# Reading a minibinder interface on guanylate kinase

A histidine on a target loop was the most distinctive residue of this site, with side chains from two binder helices gathered around it. The target was guanylate kinase from Pseudomonadota, and the binder was a 78-residue helical miniprotein.

Target sequence: MSEGTLFIISAPSGAGKTSLIKCALKGLDNVSVSISHTTRLPRPGESDGINYHFISQCEFESMKKESKFLESAQVHGNYYGTSRDCVEKILLKGGDVVLEIDWQGANQVREIFDNCCSIFILPPSKDELRRRLIKRGQDKEETIKKRVAAAQEEMSHYNEANIIIVNDDFQASCSRLKAILEKQCDDNSTKSADQKLNILLTDLLS

Starting binder: MTLIERAALFTTEEIEEFLDLADEVGKWSPKIKAELLADIFGVDEELDEEKIRQYAAELTEIYQVLLRMLYERAKAAQ

Every structure and binding verdict here was predicted by modeling, not measured. Each step was compared with the parent, meaning the best design up to that point. All mutations were in the binder, and target residues are labeled as such.

## Target K146 and the loop from R40 to P44

Step 1 was L36Y, replacing a helix 3 leucine that rested against target K146. The way I see it, this was a large loss for predicted binding. The variant could not be placed on the target with confidence, so crowding by the larger ring is only a guess.

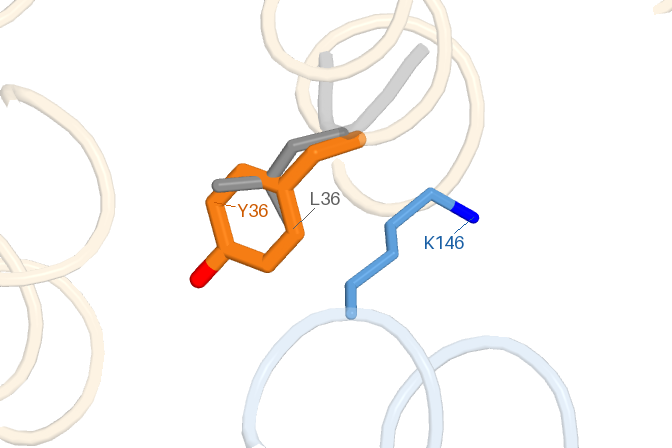
L36Y laid onto the parent's pose near target K146, with the old side chain gray, the new one orange and target residues blue. Each close-up shows one of several predicted models, with close polar atoms joined by dashes; the text goes by what most predictions agree on, which may be fewer bonds.

Step 2, E16L, changed a helix 2 glutamate that only grazed target R43 and P44. With the parent as the baseline, it lowered predicted affinity. The leucine found no lasting contact. The acid may have offered a loose attraction to the arginine, which a hydrocarbon cannot supply.

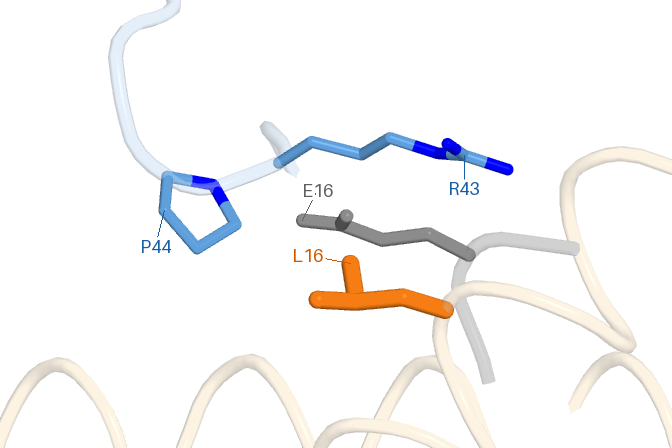
E16L beside target R43 and P44.

Step 3 was L67M on helix 4, where the leucine lay against target R40 and L41. With it introduced, modeled affinity held about steady, and the parent stayed. Methionine touched target L41 and R43, apparently trading one nonpolar contact for a similar one.

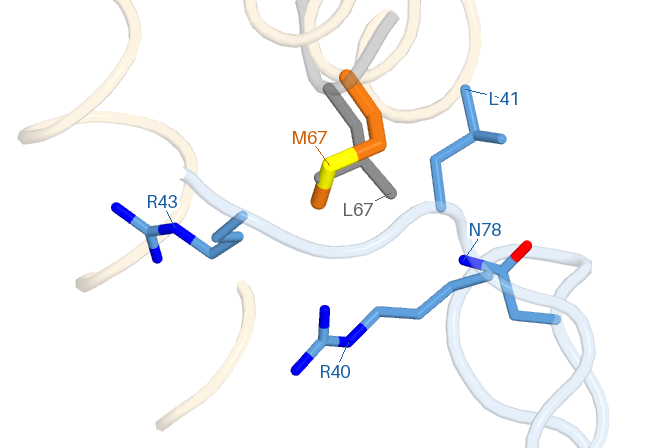
L67M with target R40, L41, R43 and N78.

Step 4, L67Q, put an amide in place of that same leucine beside target R40 and L41. The variant's affinity was estimated to be higher than the parent's, and it became the new parent. Glutamine still leaned on target L41, while hydrogen bonding to its backbone and to target N78. Binder W28 also gained contact with target K146. The likely lesson is that this apparently greasy spot had polar partners that leucine and methionine could not use.

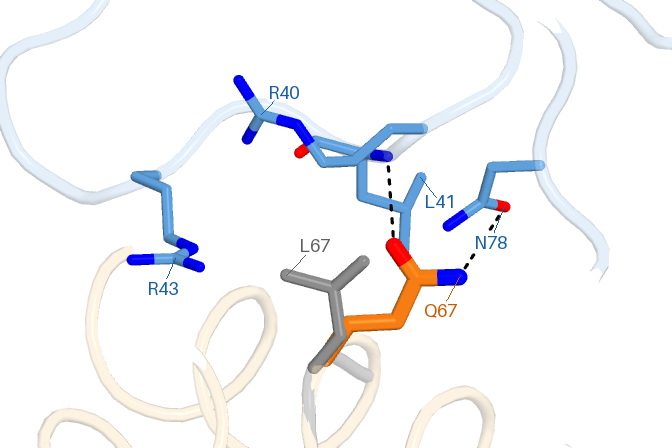
L67Q with target R40, L41, R43 and N78.

Step 5, L36D, placed an acid where leucine had met target K146. I read it as a large loss for predicted binding. Aspartate kept the contact and formed a salt bridge with the lysine, while binder K27 lost touch with target V75. Given the tyrosine result, I suspect this position needed leucine's size and nonpolar character. Stripping water from a charge can cost more than a salt bridge repays.

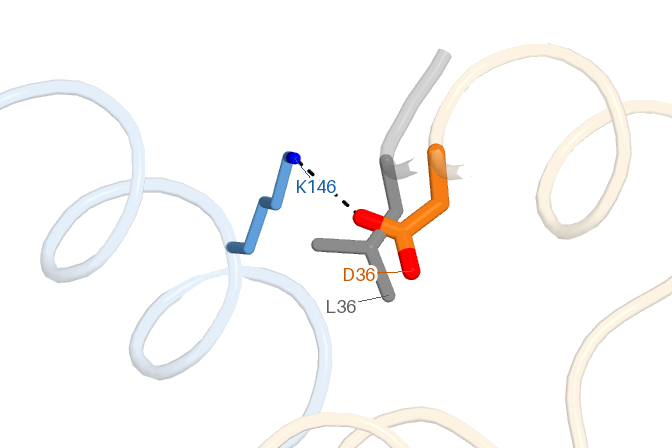
L36D next to target K146.

## The target H76 loop and its flanking surfaces

Step 6 was A22H+Q64L. Binder A22 sat against target H76 and hydrogen bonded to it through its own backbone, while binder Q64 bonded to that histidine's backbone and to target N78. Relative to the parent, the pair sharply lowered computed affinity. H22 kept only the backbone bond, L64 hardly reached the loop, and binder Q67 let go of target L41. New contacts from binder D20 and L21 toward target K135 and R147 did not compensate. Either added bulk or the missing amide could have been responsible.

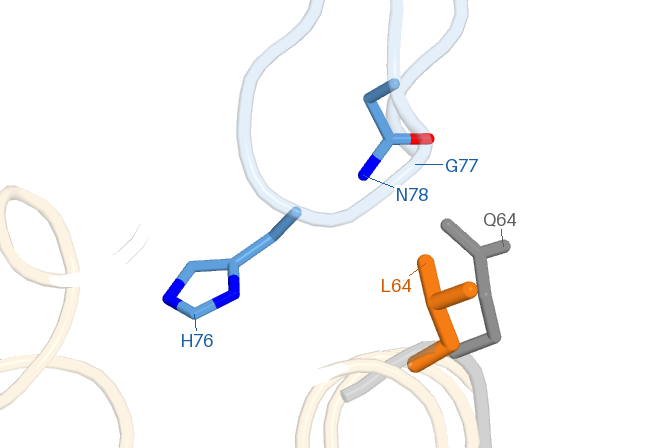
Q64L with target H76, G77 and N78.

Step 7, E35I, replaced a helix 3 glutamate that just brushed target K146 in this parent. With isoleucine in place, predicted affinity fell. The new side chain did settle against the lysine, so the lost charge attraction may have mattered more than closer packing.

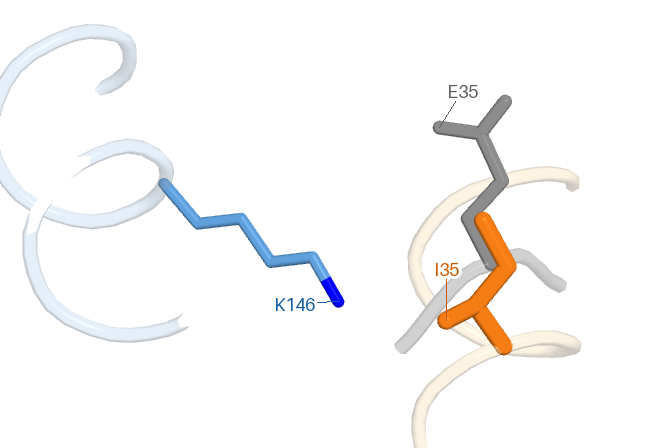
E35I beside target K146.

Step 8 was Q67V, exchanging the glutamine that linked target L41 and N78. Affinity was estimated to be far below the parent's. Valine still touched target L41 but made neither hydrogen bond, which supports the idea that the amide's reach and polarity were what counted.

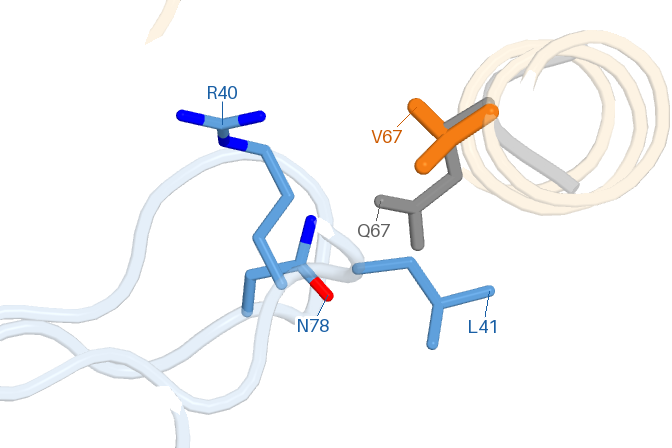
Q67V with target R40, L41 and N78.

Step 9, L59P, changed a helix 4 leucine that pressed on target H76. As I see it, this was a major loss for modeled binding. Proline had no stable target contact, and binder K27 stopped packing against target V75 and D102. Proline lacks the backbone NH that a helix uses, so it probably disturbed the fold as well.

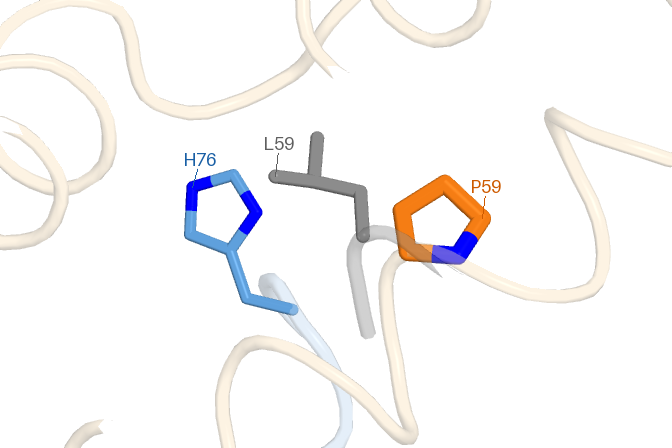
L59P near target H76.

## Target R43 and the region around T143

Step 10 was E16W+D20Y on helix 2. Binder E16 skimmed target P44, and binder D20 formed a salt bridge with target R43. Against the parent, the pair greatly lowered predicted affinity. W16 lay on target R43 and P44, while Y20 scarcely met target K135. Binder Y63 gained a hydrogen bond to target R43, but binder Q67 traded its hold on target L41 and N78 for contact with target R40. The lost polar links probably outweighed the gains, though neither mutation was tested alone.

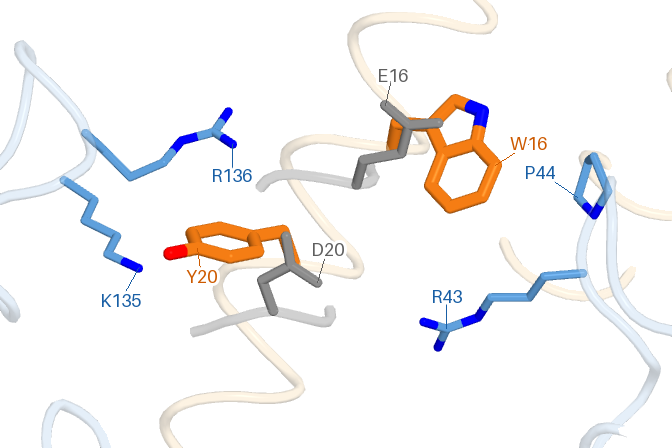
E16W+D20Y with target R43, P44, K135 and R136.

Step 11, D39Y, replaced a helix 3 aspartate in glancing contact with target K140, T143 and K146. Once it was introduced, computed affinity fell. Tyrosine lay against those residues and target E142, and hydrogen bonded to target T143. These richer contacts do not explain the decline.

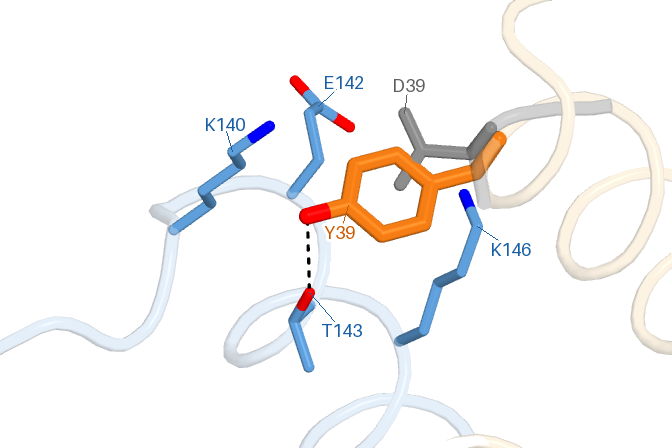
D39Y among target K140, E142, T143 and K146.

Step 12 was D23S, at a helix 2 aspartate that formed a salt bridge with target R43 in this parent. The variant's estimated affinity was lower than the parent's. Serine only grazed target V75 and H76. Binder T60 gained a hydrogen bond to target H76, but binder A22 and K27 lost their packing against target H76 and V75, respectively. The missing charge pair was the likeliest cause.

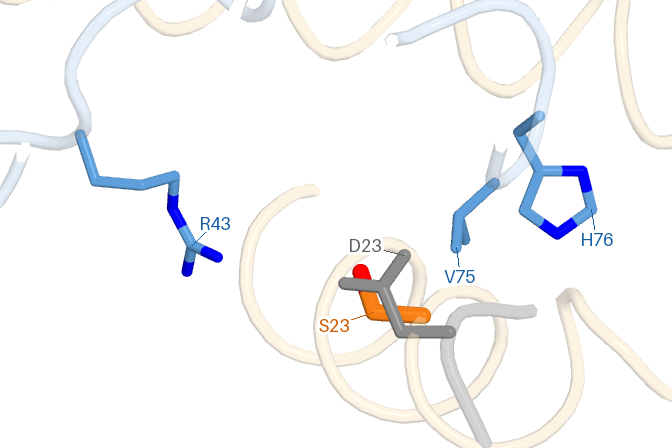
D23S with target R43, V75 and H76.

## The outer edges, near target P42 and A150

Step 13 was D39E+A74W. Binder D39 had only light contact with target K140, T143 and K146, and binder A74, on helix 4, just reached target P44. To my eye, the pair was a gain for predicted binding, and both mutations were carried forward. E39 formed a salt bridge with target K140, while W74 covered target P42, R43 and P44. Prolines make good partners for a broad aromatic ring, but this step alone could not divide the credit.

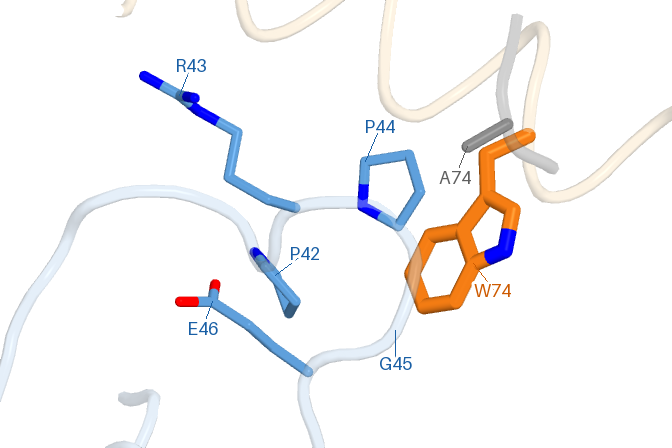
A74W with target P42, R43, P44, G45 and E46.

Step 14, Y71E, changed a helix 4 tyrosine lying across target L41 and P42. Compared with the parent, it lowered expected affinity severely. No reliable bound arrangement emerged. Presumably a charged side chain was a poor substitute for a ring on this nonpolar patch.

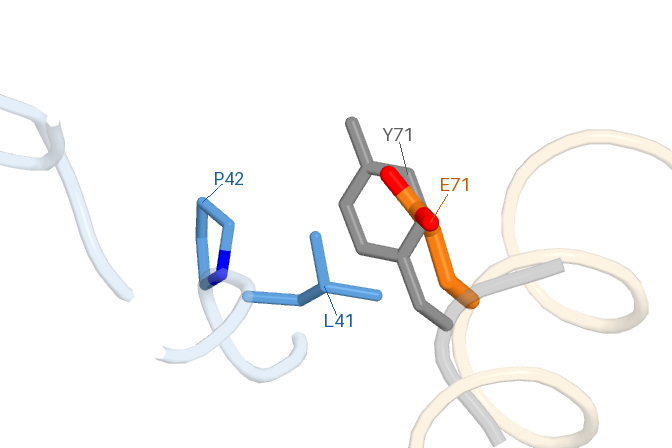
Y71E near target L41 and P42.

Step 15 was W28A, at a binder loop tryptophan that rested on target K146, R147 and A150. With alanine introduced, modeled affinity rose, and this variant became the parent. A28 still touched target A150, and binder L21, E24 and V25 gained packing against target R147, S13 and A150, respectively. The salt bridges from binder E24 to target K135 and from binder E39 to target K140 disappeared. My inference is that the bulky ring had kept its neighbors from seating closely.

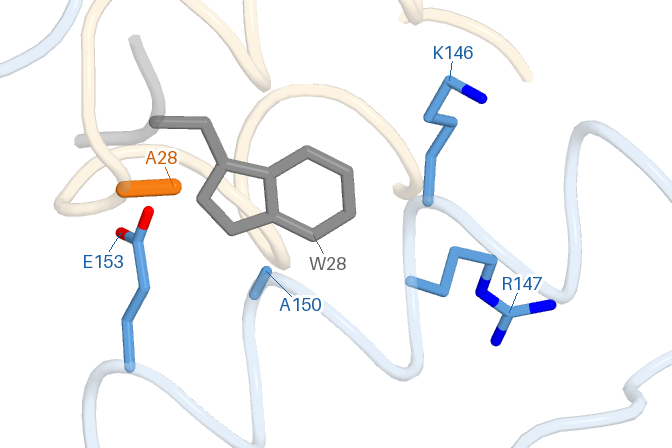
W28A with target K146, R147, A150 and E153.

Step 16, Y71H, put a smaller ring where tyrosine met target L41 and P42. Its affinity was estimated to be close to the parent's, so tyrosine stayed. Histidine kept both contacts and added a hydrogen bond to the backbone of target P42. Together with the glutamate result, this suggests that ring packing was the main requirement.

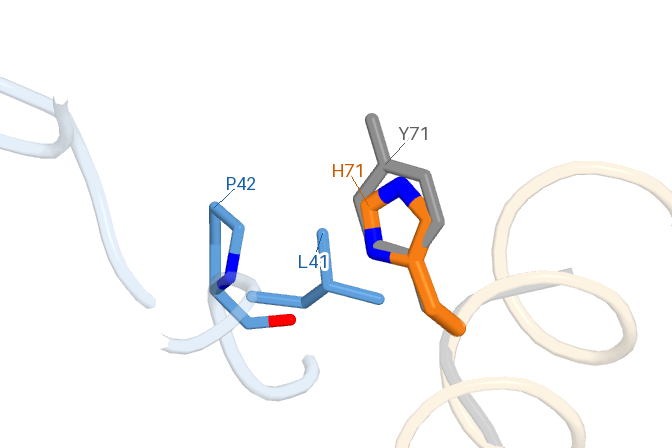
Y71H beside target L41 and P42.

Step 17, E39D, shortened a glutamate that by then lay against target E142 and T143. I would call it a non-event for predicted binding, and glutamate was kept. Aspartate formed a salt bridge with target K146, so either acid seemed to serve. That hints that A74W drove the gain in step 13, although W28A had since changed the surroundings.

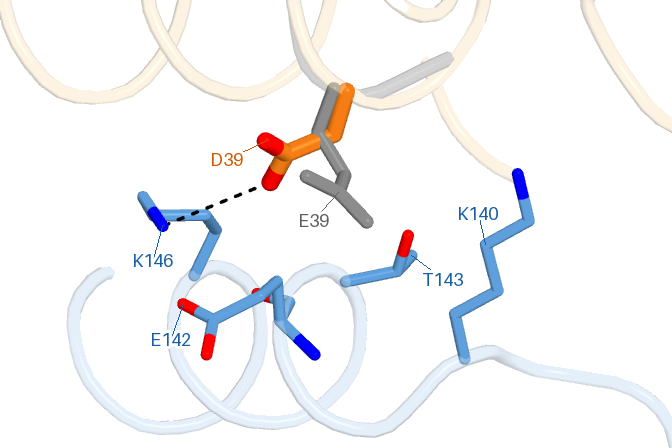
E39D among target K140, E142, T143 and K146.

## The whole interface

The best design was W28A+D39E+L67Q+A74W. It was predicted to bind far better than the start, with a confidently modeled interface.

Final binder: MTLIERAALFTTEEIEEFLDLADEVGKASPKIKAELLAEIFGVDEELDEEKIRQYAAELTEIYQVLQRMLYERWKAAQ

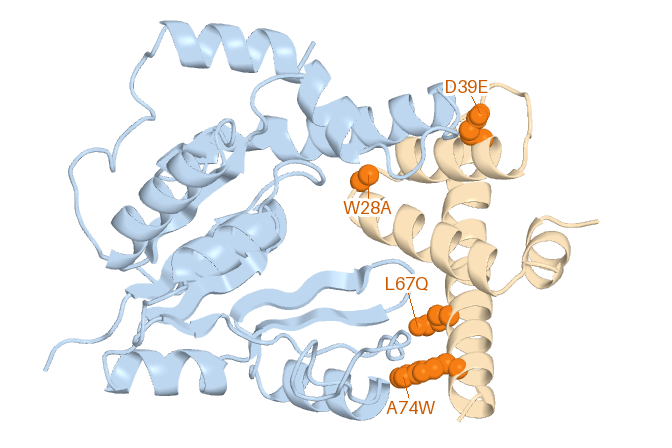
The final complex, with the target pale blue, the binder pale orange and side chains that differ from the start as orange spheres.

At the center, the predictions favored enclosing target H76 with an intact helix 4 and leucine at binder position 59. They also favored keeping the small A22 and the amide of Q64, though those were only changed together. Glutamine was preferred at 67, where it joined the backbone of target L41 to target N78. Near target R43, the models favored acids at binder 16, 23 and probably 20. The adjoining leucine and prolines of the target suited a ring at 71 and probably tryptophan at 74.

Along the target helix bearing K146 and A150, the predictions favored a small residue at binder 28, glutamate at 35, leucine at 36 and either acid at 39. They argued against proline at 59, acids at 36 or 71, tyrosine at 36, and trading peripheral acids for hydrophobic side chains, even when those made more contact.